# Interface edits to an antibody Fv against a fibronectin type-III domain-containing protein

The target was a fibronectin type-III domain-containing protein from Lactobacillales.

Target sequence: MHPNAPQNVTGVLNDGSISLSWDAVPKAQAYVIHYSNANQSDPHDATMMGYSEKTSWTLAAEDVPTLEPGNKIYLYVQAYNVLGKGKDEIEKARYLHDGPFIGSAWSRSVVLIKK

Starting Fv, numbered sequentially along each chain: VH: QLQLQESGPGLVKPSETLTLTCTVSGGSISLGNNAWVWIRQPPGKGLEWIGHIQNFGSPYYNPSLKSRVTVSVDTSKNQFSLKLNSVAATDTALYYCARSTWFFGSPDLNIWGQGTLVTVSS VL: QSALTQPASVSGSPGQSITISCTGTSSDVRLLKKVSWYQQHPGKAPELMIYKVKNRPSGVSDRFSGSKSGNTASLTISGLQAEDEADYYCSSYTNDNRWVFGGGTKLTVL

Here is the predicted structure of the unmutated complex.
Amino acid sequence: MHPNAPQNVTGVLNDGSISLSWDAVPKAQAYVIHYSNANQSDPHDATMMGYSEKTSWTLAAEDVPTLEPGNKIYLYVQAYNVLGKGKDEIEKARYLHDGPFIGSAWSRSVVLIKK
Amino acid sequence: QLQLQESGPGLVKPSETLTLTCTVSGGSISLGNNAWVWIRQPPGKGLEWIGHIQNFGSPYYNPSLKSRVTVSVDTSKNQFSLKLNSVAATDTALYYCARSTWFFGSPDLNIWGQGTLVTVSS
Amino acid sequence: QSALTQPASVSGSPGQSITISCTGTSSDVRLLKKVSWYQQHPGKAPELMIYKVKNRPSGVSDRFSGSKSGNTASLTISGLQAEDEADYYCSSYTNDNRWVFGGGTKLTVL
């Protein structure tokens, strides 16, 4: 059994950092965020991943892909009914990614524009 | 546990085409967000990225090789492959396949094959 | 010329700490914030030791640590042991979708 896709995903690009929030998904224990380099609107290009055990996520400005003014960044959220395991967020996300777990469908895209 | 194994010829003649295959076991090549990577190391020298293919067929190539190199995926065989045309002695190297996952802008090469030596000689 | 420069060799005695440098030669200031380090013993494949400057994968000894300051990333090996004798590579990923490797550093344990 996999959870439902996250709904009402919203975000801001503020002072170079990204913050997302979404509605809690029933039975979800963790979320993987998918995103791509600038101007990559095809979900298949969203190869970069983040991790959260809350219904929000922040990507520090130093970790945001390079964006020129007018560039867009596309982000998606996927829910899992299982917590990641590991000593940091990267290992926890990899545990979900490499394990036999089936995540939800990805949310609709959140599109943020660099001013 | 995901594992990678290179296969192909150990000896190739100059001007011919080198084809190497990396077999993925312990997981599906078509699942998840992965980059499938080819790296080589000439004898006694450093590591050189050749090319990689991200999710569902988005390939990238080293500009110094791009006219001669193709990387491809065969999902039915759970393999990805390197094709290098018109080889010369300078293409003699250990060839590695590797897997990368791309977390927080840090695409580390976290799984490697054992490498296969390819010698280009008459 | 590589975008990442390493010394060709370093040496140390058992029990000492040594540091291997990896200096950026590119104007891309983000190059050094995602440096990874690989250890390669003779005849073996490289092994990931450090990712994203300072993070250690499970199974890698805490004698290995990474850092950066300015335009240089560093790998420090404390309590040097004979089995640490190997080649070490720093690596990063560019904005135009390339892996780059430093030239490698041979560590000799005296």
């Amino acid at each position: 059994m996999h959870p439902n896709a996250p709904q009402n995903v919203t975000g801001v690009l503020n002072d170079g950092s990204i913050s997302l929030s979404w509605d809690a998904v029933p039975k979800a224990q963790a979320y993987v965020i998918h995103y791509s380099n600038a101007n990559q609107s095809d979900p298949h290009d969203a190869t970069m991943m983040g991790y959260s055990e809350k219904t929000s996520w922040t990507l520090a400005a130093e970790d945001v892909p390079t964006l020129e003014p007018g560039n867009k960044i596309y982000l998606y959220v996927q829910a899992y009914n299982v917590l990641g395991k590991g000593k940091d967020e990267i290992e926890k996300a990899r545990y979900l990614h490499d394990g036999p777990f089936i995540g939800s469908a990805w949310s609709r895209s959140v599109v943020l524009i660099k001013k | 546990q995901l594992q990678l194994q290179e296969s192909g010829p150990g000896l190739v003649k100059p001007s011919e085409t080198l084809t190497l295959t990396c077999t993925v076991s312990g997981g599906s090549i078509s699942l998840g967000n992965n980059a499938w990577v080819w790296i080589r190391q000439p004898p006694g020298k450093g590591l050189e990225w050749i090319g990689h293919i991200q999710n569902f067929g988005s390939p990238y190539y080293n500009p110094s090789l791009k006219s001669r190199v193709t990387v491809s995926v065969d999902t039915s065989k759970n393999q990805f492959s390197l094709k290098l045309n018109s080889v010369a002695a300078t293409d003699t190297a250990l060839y590695y396949c590797a897997r990368s996952t791309w977390f927080f802008g840090s695409p580390d090469l976290n799984i490697w094959g054992q490498g296969t030596l390819v010698t280009v000689s008459s | 010329q590589s975008a990442l420069t390493q010394p060709a060799s370093v040496s140390g005695s058992p029990g000492q700490s040594i540091t291997i440098s990896c200096t950026g030669t590119s104007s891309d200031v983000r190059l050094l914030k995602k440096v990874s380090w690989y250890q390669q013993h003779p005849g073996k494949a490289p092994e990931l030791m450090i990712y994203k400057v300072k993070n250690r994968p499970s199974g890698v000894s805490d004698r290995f640590s990474g850092s950066k300051s300015g335009n240089t990333a560093s790998l420090t090996i404390s309590g040097l042991q004979a089995e640490d004798e190997a080649d070490y590579y720093c690596s990063s990923y560019t904005n135009d979708n390339r892996w780059v490797f430093g030239g490698g550093t041979k560590l000799t344990v005296l």

All structures and effects described here were computed predictions, not measurements.

1. The first candidate, heavy R99K, was predicted to bind far more loosely than the starting design, which remained the reference. In CDR-H3, heavy R99 had formed a salt bridge with target D98, and the lysine variant could not be placed reliably on the target. Since the charge was preserved, the reach or hydrogen-bonding geometry of arginine probably mattered.

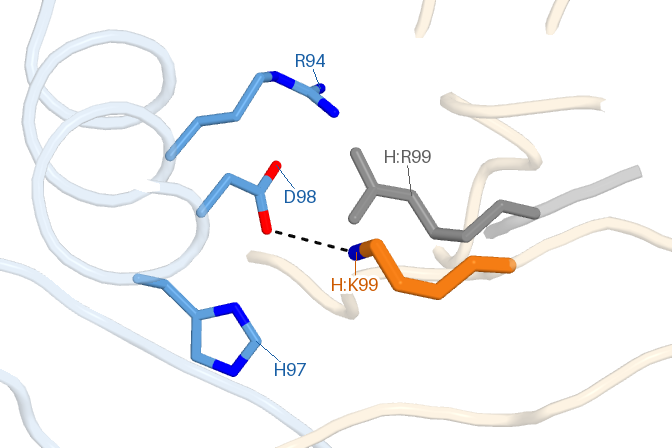
Heavy R99K, with the old side chain in gray, the new one in orange and target R94, H97 and D98 in blue. Here and below, any dashes link polar atoms that lie close in one sampled model; the text counts only contacts that most of the models share.

2. This candidate carried heavy G32L, N55Y, F103W and F104V; predicted affinity fell far below that of the reference. Heavy F103 had packed against target M49, I90, A93, R94 and H97, while heavy F104 lay against target G50, E89 and I90 and shared a backbone hydrogen bond with target M49. Heavy G32 and N55 had made little contact. Disruption of the CDR-H3 phenylalanine pair was a plausible cause, but no dependable pose emerged and no edit could be singled out.

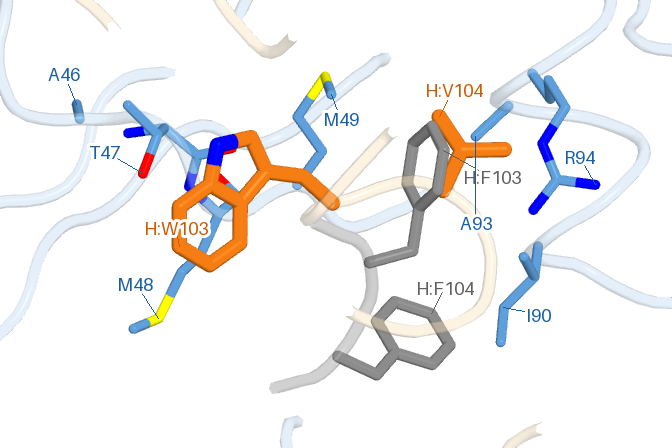
Heavy F104V and F103W, overlaid on the reference pose near target M48, M49, I90 and R94.

3. With heavy F56W and N110Y and light K33Y and N95T, predicted binding weakened. Heavy F56 in CDR-H2 had rested on target H44, and light K33 in CDR-L1 had hydrogen-bonded to the backbone of target E62. Heavy N110 and light N95 had only grazed target R94 and T66, respectively. The larger aromatic side chains may have fitted poorly, although the new contacts could not be established.

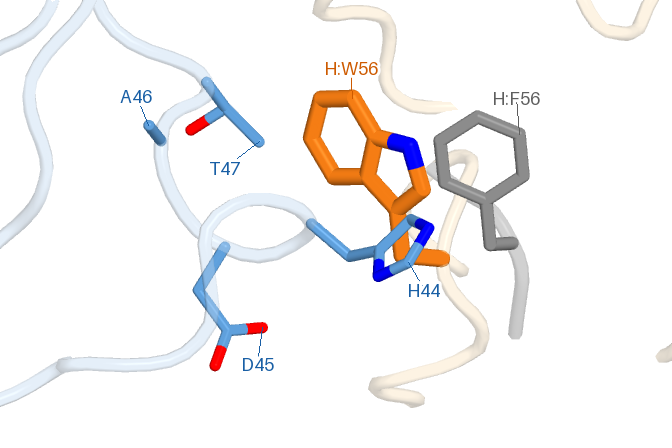
Heavy F56W, overlaid on the reference pose near target H44, D45, A46 and T47.

4. Heavy N55P, F56P and F104L were evaluated with light S58F, and the resulting Fv was predicted to be a much looser binder than the reference. Its pose was uncertain. The edits removed the rings that had met target H44 and I90, as well as the light S58 hydroxyl that bonded to target E91. Consecutive prolines may also have distorted CDR-H2, but these effects could not be separated.

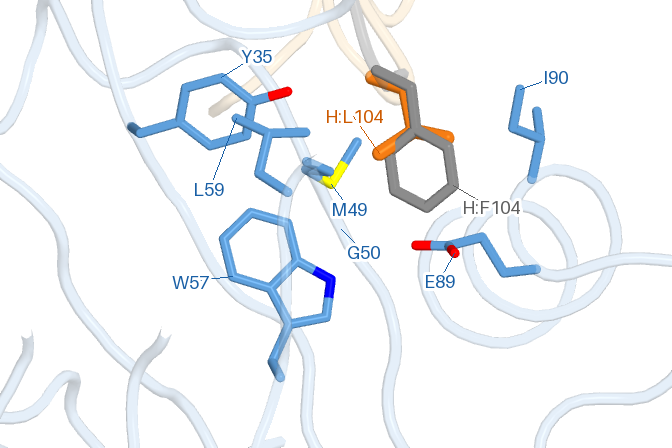
Heavy F104L near target M49, G50, E89 and I90.

5. This candidate carried heavy T101F; predicted affinity increased greatly, and it became the reference. The CDR-H3 threonine had only brushed target R94 and H97, whereas phenylalanine packed against target M48 on a strand and I90, A93, R94 and H97 on a helix. The ring probably filled a largely nonpolar space between the two. The pose also shifted, bringing heavy L31 and the heavy G32 backbone onto target H97. Heavy N33 gained a hydrogen bond to the target M48 backbone, losing those to target H34 and H97 and its packing on M49.

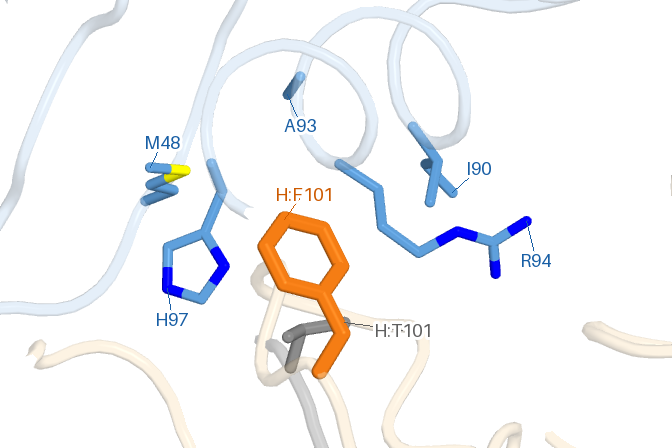
Heavy T101F near target M48, I90, A93, R94 and H97.

6. With heavy F103R, predicted binding weakened sharply. The phenylalanine had sat among target M48, M49, G50, E89, I90 and A93, and the arginine variant had no well-defined pose. Despite the nearby glutamate, this mostly nonpolar patch probably could not compensate for burying a charge.

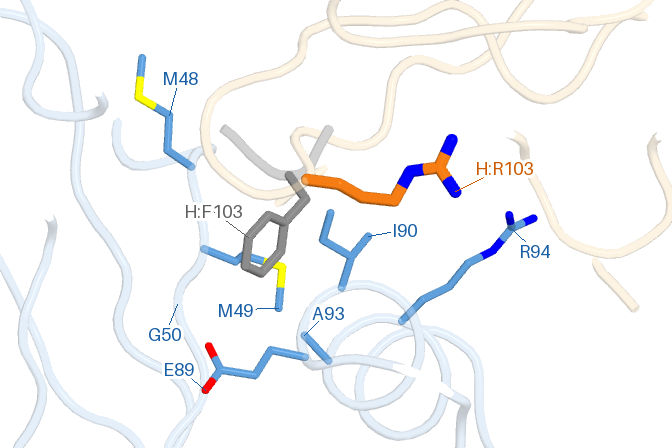
Heavy F103R near target M48, M49, G50, E89, I90 and A93.

7. Heavy F104N was evaluated next, and the resulting Fv, predicted to be a tighter binder, became the reference. Since the pose shift, heavy F104 had touched target M49 and P65. Asparagine gave up the P65 contact but kept both the M49 packing and a backbone hydrogen bond with target M48, while heavy F103 gained contact with target Y51. In this pose, a smaller polar residue may have let the loop settle more comfortably along the strand.

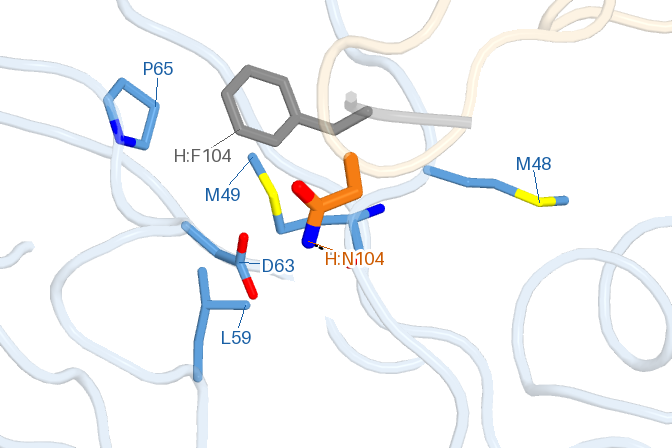
Heavy F104N near target M48, M49, D63 and P65.

8. This candidate carried heavy N55Q; predicted affinity roughly matched that of the reference, which was retained. The CDR-H2 asparagine had skimmed target H44, A46 and T47, and glutamine made similarly faint contact with the first two. Lengthening the amide side chain apparently added little by itself.

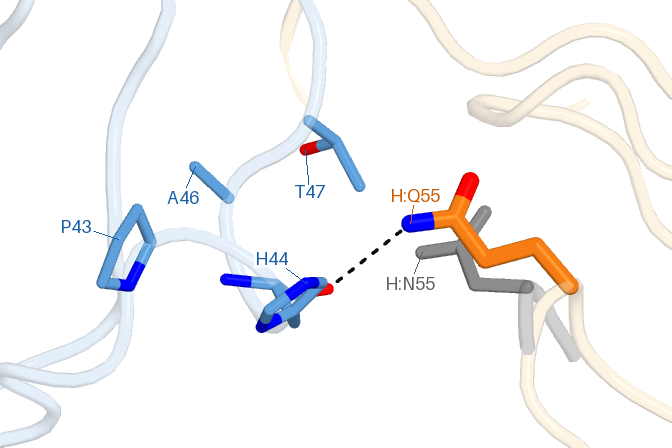
Heavy N55Q near target P43, H44, A46 and T47.

9. With heavy N55D, predicted binding held about steady, and the edit was not kept. Aspartate made no persistent target contact, while light S58 gained packing against target K87. The marginal contacts of the asparagine seemed to cost little when lost.

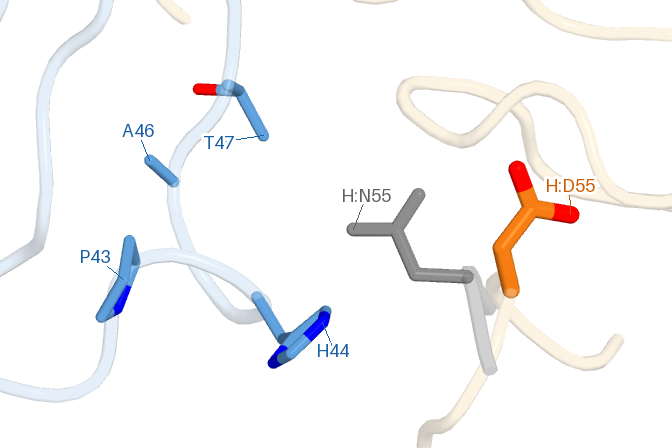
Heavy N55D near target P43, H44, A46 and T47.

10. The edit under evaluation was light K52H, and the resulting Fv was predicted to bind about as tightly as the reference, which stayed in place. This CDR-L2 lysine had formed a salt bridge with target D63 in the starting design but scarcely reached it in the reference. Histidine only grazed target I90, so one weak contact appeared to replace another.

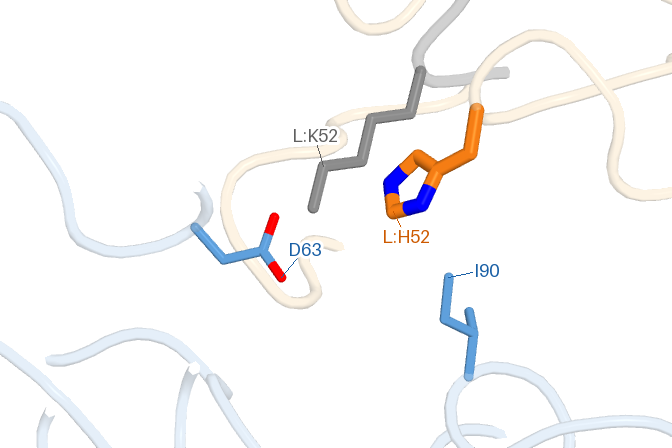
Light K52H near target D63 and I90.

11. This candidate carried heavy N55Q, S100A, G105L and S106N; predicted affinity increased, and all four edits entered the reference. Where glycine had made no lasting contact, heavy L105 packed against target Y35, M49 and P65. Heavy Q55 now hydrogen-bonded to the backbones of target H44 and A46, whereas heavy positions 100 and 106 made no consistent contact before or after. Heavy N104 gained a hydrogen bond to the target D63 backbone, and heavy F103 lost contact with target Y51. Because heavy N55Q alone had been neutral, covering a hydrophobic patch with leucine was a plausible contributor, though that edit was not tested alone.

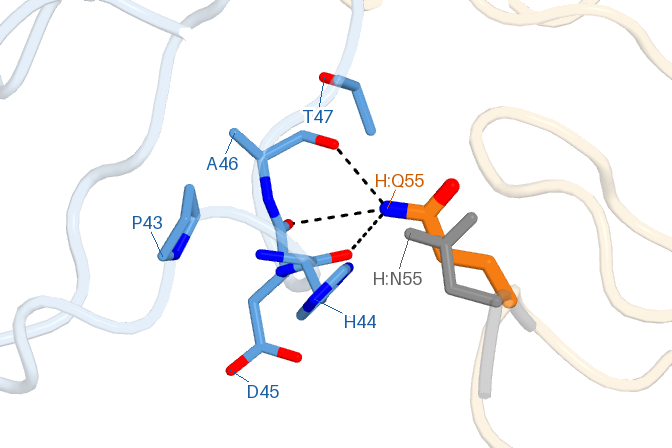
Heavy N55Q near target H44, D45, A46 and T47.

12. With heavy G32T, F101Y, F103P and N104Y, predicted binding weakened greatly, and no reliable pose was obtained. Both phenylalanines had packed between the target strand and helix, while heavy G32 had hydrogen-bonded to target H97 and heavy N104 to target M48 and D63. A buried hydroxyl at heavy 101, loss of the ring at 103, or added bulk at 32 or 104 could each have contributed.

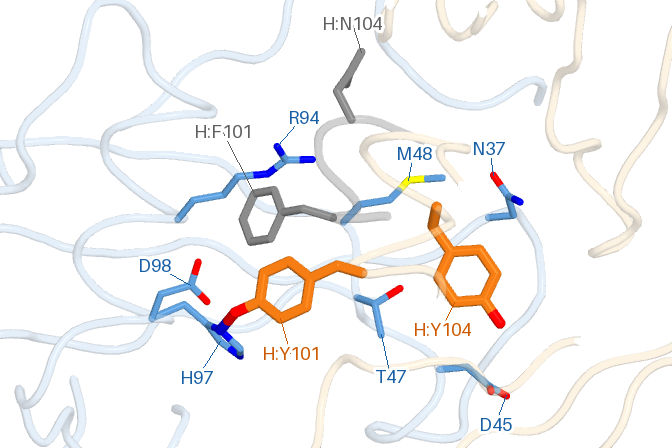
Heavy F101Y and N104Y near target T47, M48, R94, H97 and D98.

13. Heavy L105I was evaluated, and the resulting Fv was predicted to be a looser binder than the reference. Leucine had reached target Y35, M49 and P65, but isoleucine retained only P65, and heavy N104 lost its hydrogen bond to target D63. As the two side chains are equal in size, branching nearer the backbone probably suited this patch less well.

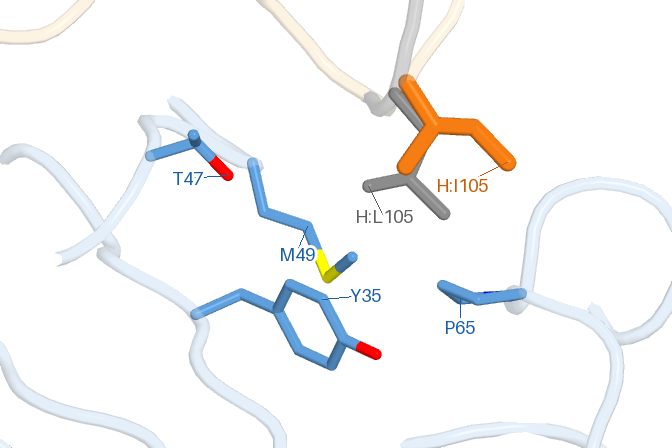
Heavy L105I near target Y35, T47, M49 and P65.

14. This candidate carried heavy N33W; predicted affinity decreased steeply relative to the reference. The CDR-H1 asparagine had hydrogen-bonded to the target M48 backbone and packed against target M48 and H97. Tryptophan spread over target H34, A46, T47, M48, H97 and W106 and bonded to the A46 backbone instead. Heavy F103 gained contact with target M48, while heavy N104 lost its bond to target D63. The contacts did not readily explain so large a drop, though the bulky ring may have strained the neighboring CDR-H3 loop.

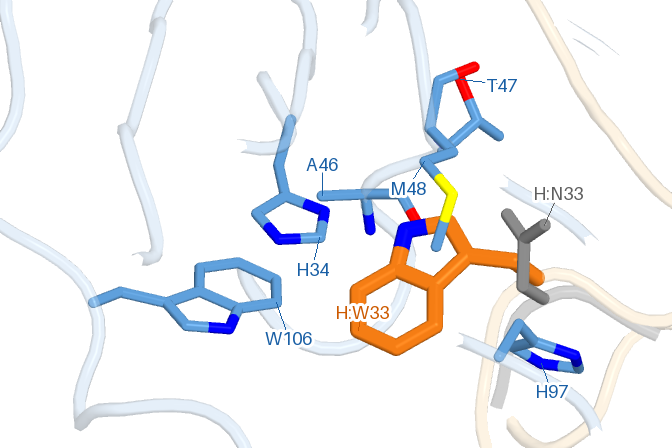
Heavy N33W near target H34, A46, M48, H97 and W106.

The best design overall was candidate 11, which carried heavy N55Q, S100A, T101F, F104N, G105L and S106N with an unchanged light chain. Its interface was modelled with confidence, and it was predicted to bind far more tightly than the starting design.

Final Fv: VH: QLQLQESGPGLVKPSETLTLTCTVSGGSISLGNNAWVWIRQPPGKGLEWIGHIQQFGSPYYNPSLKSRVTVSVDTSKNQFSLKLNSVAATDTALYYCARAFWFNLNPDLNIWGQGTLVTVSS VL: QSALTQPASVSGSPGQSITISCTGTSSDVRLLKKVSWYQQHPGKAPELMIYKVKNRPSGVSDRFSGSKSGNTASLTISGLQAEDEADYYCSSYTNDNRWVFGGGTKLTVL

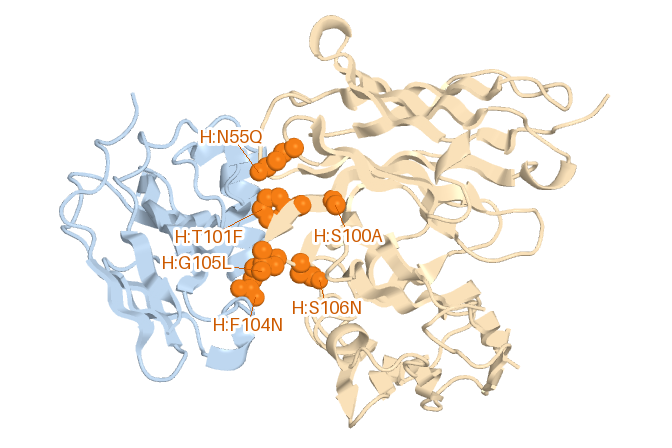
The final complex, with the target in pale blue, the binder in pale orange and side chains that differ from the start as orange spheres.

Overall, the predictions favored an interface carried by CDR-H3. Phenylalanines at heavy 101 and 103 bridged the target strand around M48 and M49 and the helix spanning E89 to H97. Leucine at heavy 105 covered target Y35, M49 and P65, and arginine at heavy 99 paired with target D98. In this pose, compact asparagines were favored at heavy 33 and 104, both of which hydrogen-bonded to the target M48 backbone. Light K33, Y51 and S58 supplied further hydrogen bonds that were not tested individually, while heavy 55 and light 52 tolerated the single edits tried. The predictions disfavored lysine at heavy 99, arginine at heavy 103, isoleucine at heavy 105 and tryptophan at heavy 33, suggesting that side-chain shape mattered even when charge was conserved or contact became more extensive.